# Reading the interface of a minibinder for a DUF1659 protein

The starting design is a helical minibinder of 89 residues, and its target is a DUF1659 domain-containing protein from Lactobacillaceae. Every structure and binding outcome here is computed, not measured.

Target sequence: MLETTKAITLTGKSTVNNQVVANFTANVYNDDAGSDSFNTFIANKELYDANKKVVRKDSQDFQNLMYEAQDEIADSTKDTEKTE

Starting binder: SDERAVAFFIREALAFLASGGDPKKREQLKVNVDMFADAMEKVGAKSAFYELIEAVKKFSKEGAERYEREVEKGNFEEAARIMIEAANN

Folding the sequences together gives this model.
Amino acid sequence: MLETTKAITLTGKSTVNNQVVANFTANVYNDDAGSDSFNTFIANKELYDANKKVVRKDSQDFQNLMYEAQDEIADSTKDTEKTE
Amino acid sequence: SDERAVAFFIREALAFLASGGDPKKREQLKVNVDMFADAMEKVGAKSAFYELIEAVKKFSKEGAERYEREVEKGNFEEAARIMIEAANN
Repeated sequence: MLETTKAITLTGKSTVNNQVVANFTANVYNDDAGSDSFNTFIANKELYDANKKVVRKDSQDFQNLMYEAQDEIADSTKDTEKTE
Repeated sequence: SDERAVAFFIREALAFLASGGDPKKREQLKVNVDMFADAMEKVGAKSAFYELIEAVKKFSKEGAERYEREVEKGNFEEAARIMIEAANN
């Protein structure tokens, strides 16, 4: 019997004046044993401290894409019959 | 949505506390406090944060008291930082 797992990986960045301030990564899995993850690396602390509102807004937008990916990966499991 | 963000953060916080304060989870949770702070403030989710009190108590009674006071004030970002500090004992 073939057993499979699907995953969606999202990456993003928040930039201010063409400089990267933060990097975002999300991993979303279609199986309950997997762990969805959301990771942020602050690439430039000074720019983050000066631009928190913008970076936090970009993070919120990225988080929403992660939630859409969670919904999409769940639907792809349910929709296998419909596609066939 | 802001509600999903708070739920995601609480789940990560519970996992961190259940791990006994795992250093990798700790560092990610510290950054996530910043990333989720606006959702915490907008949702006003005291009940969700109250659920963590018993887990925090297992590390520090004093930490749990400080945590509870900040949750009651609606200072969820500070409460989250207190929780993280308490679990590093």

The binder lays two helices across the target's strands and helices. From helix 1, Arg4 pairs with target Asp71, while Phe8 rests against target Ser37, Phe38 and Met66. From helix 2, Asp34 pairs with target Arg56, and Met35 and Phe36 gather around target Phe38 and Gln63.

Each design changes the current lead, meaning the best binder so far, beginning with this one.

## Glu12Leu

Is Glu12Leu something we would regret ordering?

Prediction: Probably; binding gets far worse. Glu12, on binder helix 1, only grazes target Phe38, yet with leucine the binder has no reliable placement. So light a contact does not explain the loss, though the position may prefer a polar side chain. Glu12 stays.

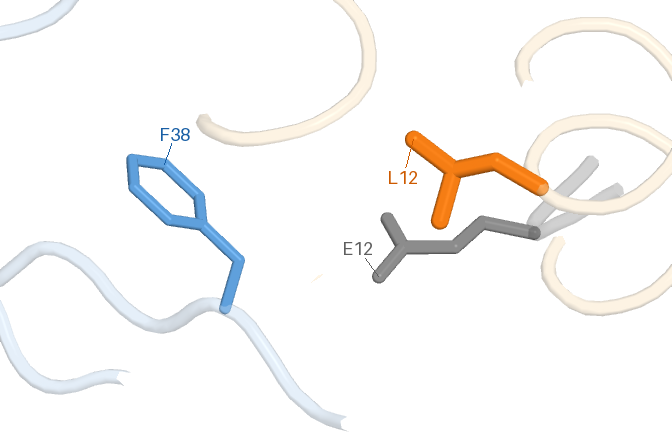
Glu12Leu laid onto the earlier design's pose near target Phe38, with the old side chain gray, the new one orange and target residues blue. Only one of the repeated predictions is pictured each time, with dashes for its possible hydrogen bonds; the text follows the consensus of the predictions, so the two can differ.

## Asn32Trp

Does Asn32Trp leave binding unchanged?

Prediction: No, binding drops sharply. Asn32, on binder helix 2, brushes target Phe38 and Thr40, and the tryptophan variant cannot be placed with confidence. A large indole may not fit so close to the target's strand. We keep asparagine.

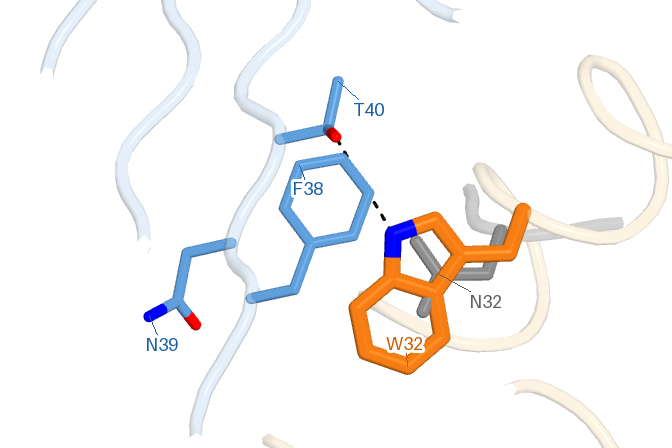
Asn32Trp beside target Phe38, Asn39 and Thr40.

## Ala5Gln

Does Ala5Gln weaken or strengthen the association with the target?

Prediction: It weakens it. The backbone of Ala5, on binder helix 1, hydrogen-bonds to target Tyr67; with glutamine, the binding arrangement is uncertain. A backbone bond requires a close approach, which a longer side chain plausibly obstructs. Alanine remains.

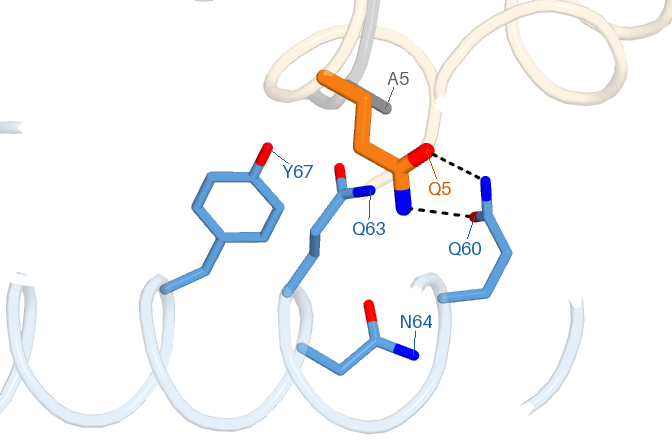
Ala5Gln among target Gln60, Gln63, Asn64 and Tyr67.

## Asn32Tyr

Would Asn32Tyr tighten or loosen the grip on the target?

Prediction: Loosen it, by a lot. Asparagine's light touch on target Phe38 and Thr40 again gives way to an unsettled complex. Tyrosine can hydrogen-bond, but it shares tryptophan's aromatic bulk, so crowding is the likelier reading. The lead is unchanged.

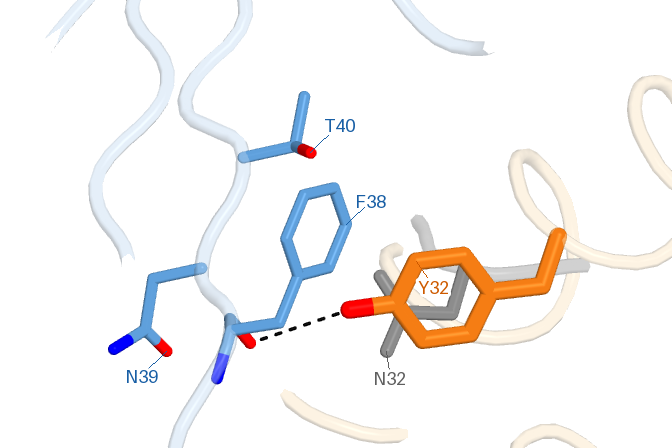
Asn32Tyr beside target Phe38, Asn39 and Thr40.

## Asp34Lys

Is the Asp34Lys design a stronger binder?

Prediction: No, it is a far weaker one. Asp34, on binder helix 2, lies against target Tyr48 and hydrogen-bonds to it, while holding target Arg56 through a salt bridge and a backbone hydrogen bond. Lysine yields no dependable pose, probably because it brings positive charge up to the arginine. Aspartate stays.

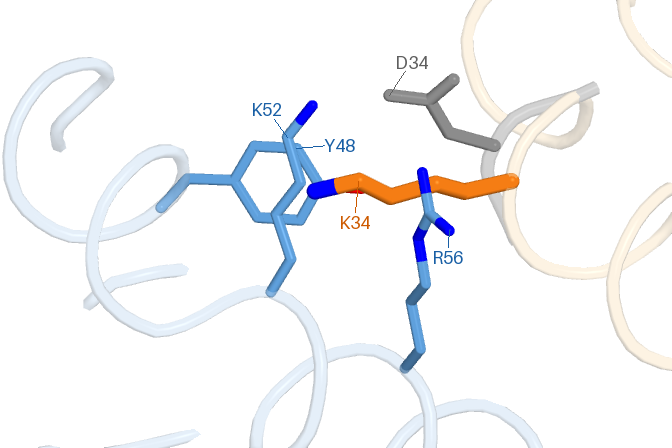
Asp34Lys laid onto the earlier design's pose, with target Tyr48, Lys52 and Arg56.

## Arg11Lys

As far as binding goes, would we regret ordering Arg11Lys?

Prediction: No, it improves binding. Arg11, on binder helix 1, has no consistent partner, whereas lysine lies against target Gly34 and hydrogen-bonds to the backbone of target Asp36, in a loop. Both are positive, so the benefit presumably comes from how lysine's smaller tip fits there. This design becomes the current lead.

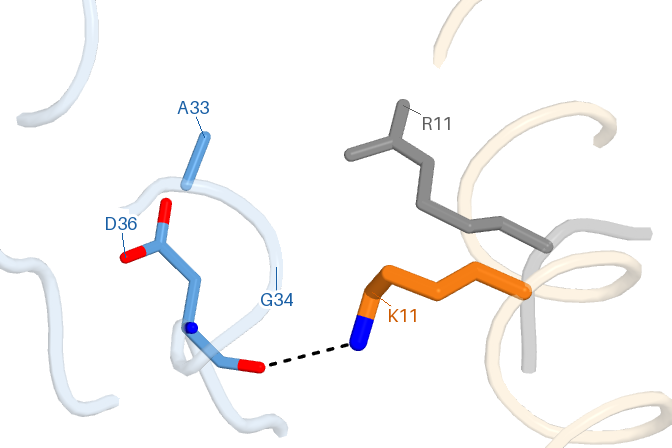
Arg11Lys with target Ala33, Gly34 and Asp36.

## Ser1Asn and Ala39Pro

Do Ser1Asn and Ala39Pro together leave binding unchanged?

Prediction: No, binding goes up. In the lead, the binder's N-terminal Ser1 only skims target Asn64 and Tyr67; asparagine bonds to Asn64 through its own backbone and leans on Tyr67. On helix 2, Pro39 meets target Gln60, where alanine makes no lasting contact. Binder Glu77 also gains a salt bridge to target Arg56. This comparison cannot divide the credit, and both changes join the lead.

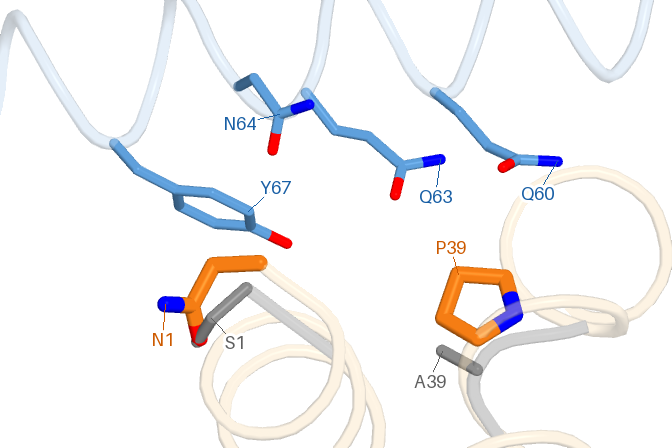
Ser1Asn and Ala39Pro with target Gln60, Gln63, Asn64 and Tyr67.

## Arg4Leu

Does Arg4Leu strengthen or weaken the association?

Prediction: It weakens it greatly. Arg4, on binder helix 1, lies against target Tyr67, hydrogen-bonds to Gln70 and forms a salt bridge with Asp71, all on one target helix. Leucine still touches Tyr67 but cannot make the polar bonds, suggesting that packing alone is insufficient here. We keep arginine.

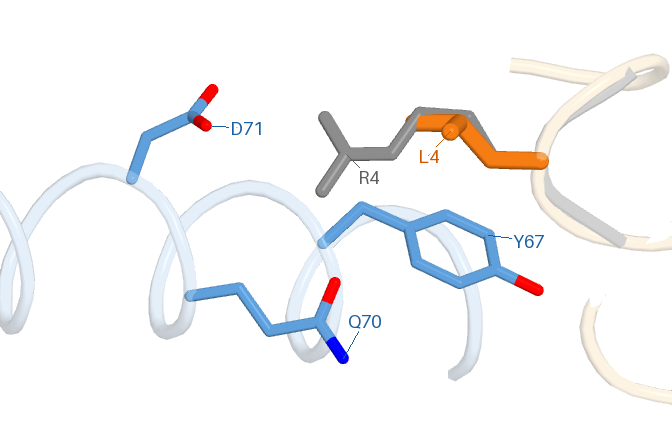
Arg4Leu facing target Tyr67, Gln70 and Asp71.

## Asn32Ile and Asp34Trp

Would Asn32Ile with Asp34Trp tighten or loosen the grip?

Prediction: Loosen it severely. In the current lead, binder Asn32 hydrogen-bonds to the backbone of target Phe38, which isoleucine's side chain cannot do. Trp34 lies against target Lys52 and Arg56 and bonds to the Lys52 backbone, but gives up the salt bridge and the contacts with target Tyr48. Binder Met35 trades target Tyr48 for Phe24, and binder Asn1 and Gln28 lose contacts too. Either change could be responsible, and neither is kept.

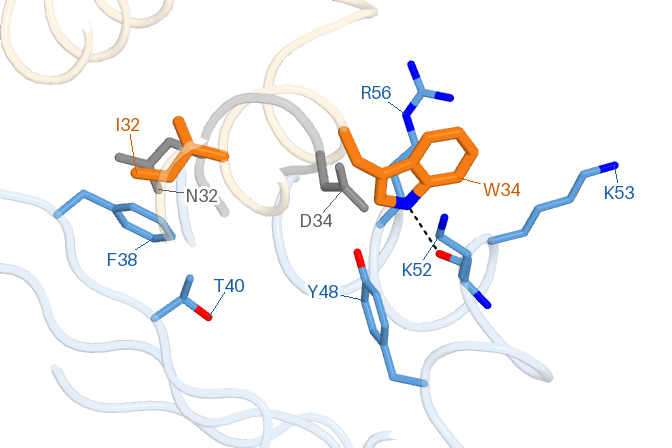
Asn32Ile and Asp34Trp with target Phe38, Thr40, Tyr48, Lys52 and Arg56.

## Glu12His

Does Glu12His make a stronger binder?

Prediction: No, it binds about as well. Glu12 now sits at the fringe of target Asp36 and Ser37. Histidine hydrogen-bonds to the Asp36 backbone, but binder Lys11 loses its own bond there, so the exchange may cancel out, along with other shifts. Compared with leucine, this fits a preference for polar residues. The lead keeps Glu12.

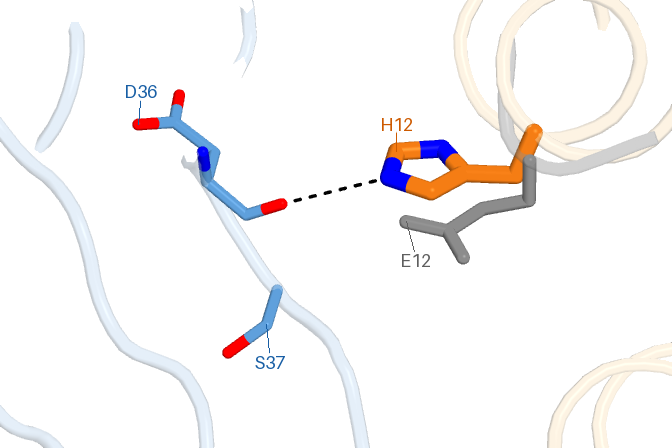
Glu12His near target Asp36 and Ser37.

## Asp22Ser and Phe36Tyr

Is Asp22Ser with Phe36Tyr an order we would regret?

Prediction: Probably; binding gets much worse. Position 22, in a binder loop, has no stable target contact before or after. On helix 2, Tyr36 keeps phenylalanine's packing against target Phe38 and Gln63, but binder Met35 loses its backbone bond to Gln63, and binder Gln28 its bond to the target's Thr40 backbone. The added hydroxyl may nudge the helix, although this pair does not isolate it. Both changes are dropped.

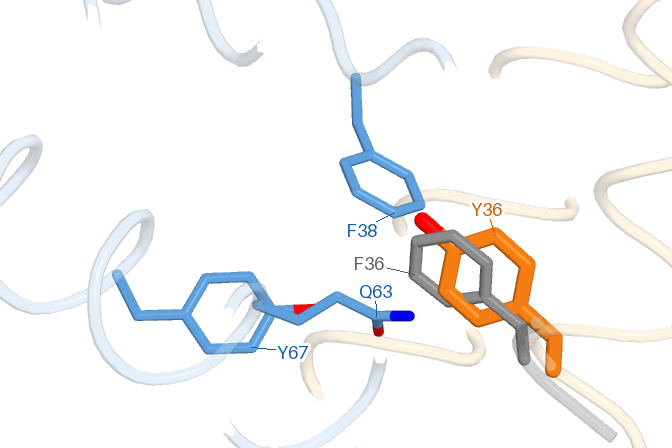
Phe36Tyr with target Phe38, Gln63 and Tyr67.

## Asn1Ser and Phe36Tyr

Does binding stay the same with Asn1Ser and Phe36Tyr?

Prediction: No, it falls steeply. Binder Ser1 keeps the backbone bond to target Asn64 but leaves target Tyr67. Tyr36 again packs as phenylalanine does, and binder Met35 again loses its bond to target Gln63. The repeat points toward the shared tyrosine, whose hydroxyl may not be accommodated. The lead stands.

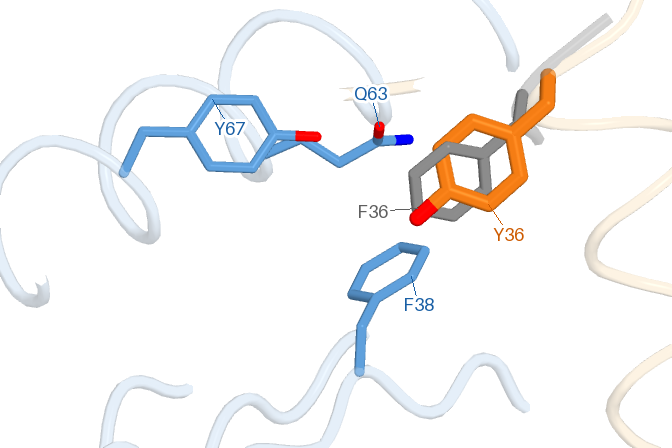
Phe36Tyr in this design, beside target Phe38, Gln63 and Tyr67.

## Val31Asn

Does Val31Asn weaken or strengthen the binder's hold?

Prediction: It strengthens it. Val31, on binder helix 2, rests on target Thr40 and Ile42. Asparagine exchanges that packing for a hydrogen bond to the Thr40 backbone, while binder Gln28 moves its bond from that backbone to target Asn39. An accessible strand backbone offers polar partners, which probably suit an amide better than a hydrocarbon. Asn31 joins the current lead.

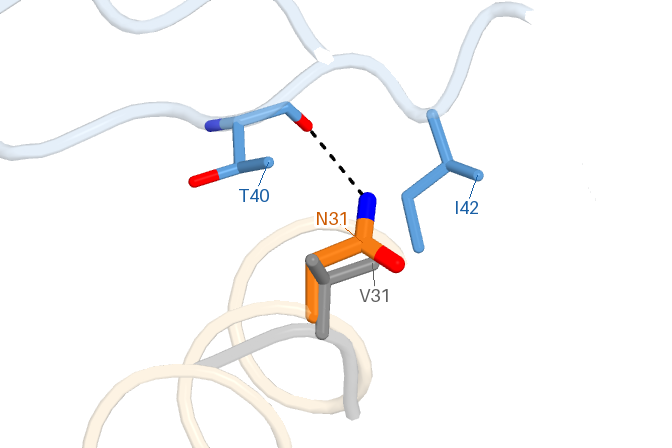
Val31Asn against target Thr40 and Ile42.

## Asn1Ser

Would Asn1Ser alone tighten or loosen the grip?

Prediction: Neither, most likely. Serine gives up the contact with target Tyr67 but preserves the backbone bond to target Asn64. That tolerance suggests Ala39Pro supplies most of the earlier paired gain, and it reinforces the case against Phe36Tyr. The lead retains Asn1.

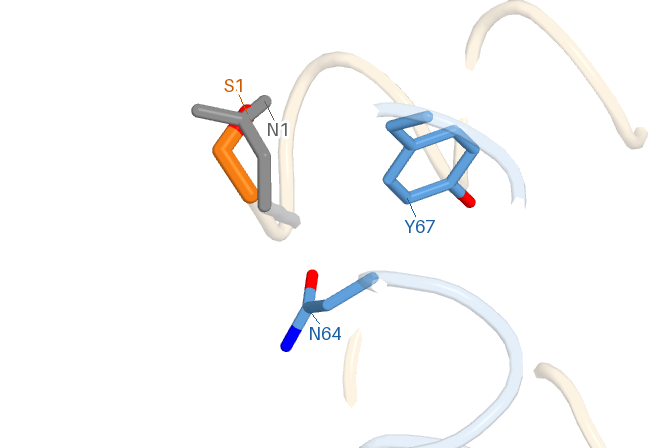
Asn1Ser with target Asn64 and Tyr67.

## Phe8Met

Is the Phe8Met design a stronger binder?

Prediction: No, it is weaker. Phe8, on binder helix 1, spans target Asp36, Ser37, Phe38 and Met66. Methionine loses Phe38 while keeping the rest. It is hydrophobic too, but a flexible chain apparently cannot replace the contact between aromatic rings. Phenylalanine stays.

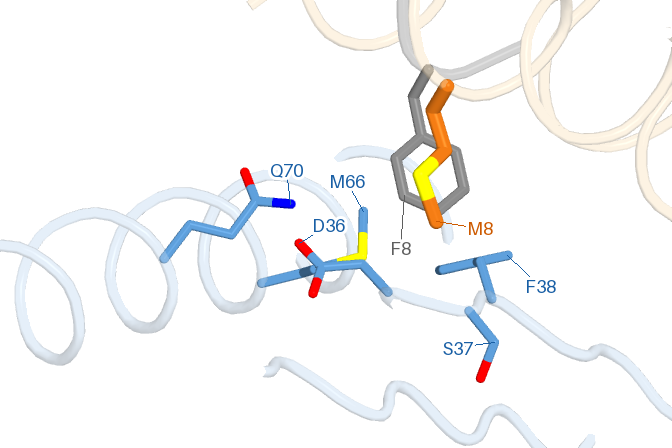
Phe8Met among target Asp36, Ser37, Phe38, Met66 and Gln70.

## Asn1Phe

Would we regret ordering Asn1Phe?

Prediction: Probably; binding is far worse. Phenylalanine spreads over target Asn64, Tyr67 and Glu68, and binder Arg4 and Asn32 gain bonds to the target's backbone. However, the N-terminal backbone bond to Asn64, which both asparagine and serine can support, disappears. The ring may displace the terminus, though the contacts hardly explain so large a loss. Asparagine remains.

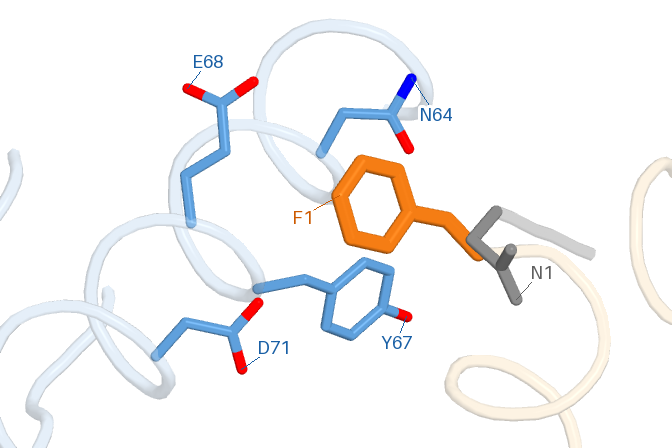
Asn1Phe with target Asn64, Tyr67, Glu68 and Asp71.

## Ala45Ser

Does Ala45Ser leave binding unchanged?

Prediction: Yes, essentially unchanged. Position 45, on binder helix 3, has no regular contact with the target as either residue, which may explain its tolerance. Elsewhere, binder Gln28 gains packing against target Asn39, and binder Asn32 a bond to the target's Phe38 backbone, without evident benefit. The lead keeps alanine.

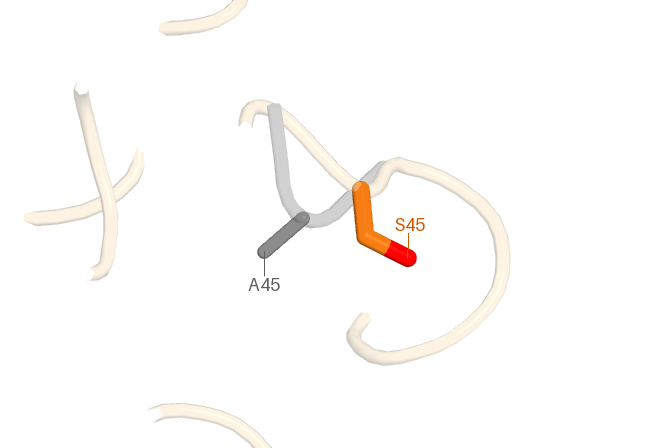
Ala45Ser, with no target residue close enough to be drawn.

## What does this target want from a binder?

The best design overall carries Ser1Asn, Arg11Lys, Val31Asn and Ala39Pro. It is predicted to bind far better than the start, with a confidently modelled interface.

Final binder: NDERAVAFFIKEALAFLASGGDPKKREQLKNNVDMFADPMEKVGAKSAFYELIEAVKKFSKEGAERYEREVEKGNFEEAARIMIEAANN

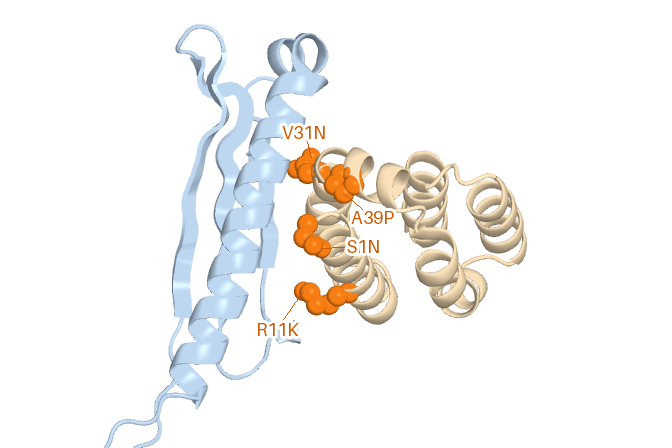
The whole final complex, with the target pale blue, the binder pale orange and side chains that differ from the start as orange spheres.

At the centre, the predictions favor phenylalanines at binder positions 8 and 36 against target Phe38, with binder Met35 packed alongside. On either flank they favor complementary charges: binder Arg4 for target Asp71, and binder Asp34 for target Arg56 and nearby Tyr48.

Along the target's loop and strand, they favor polar side chains that can reach the backbone: lysine at binder position 11 and asparagines at 31 and 32. They also favor a small alanine at 5, asparagine or serine at 1, glutamate or histidine at 12, and probably proline at 39.

The changes to avoid, on these predictions, are aromatic bulk at binder positions 1 and 32, leucine at 4 or 12, glutamine at 5, methionine at 8, a reversed charge at 34 and, most likely, tyrosine at 36.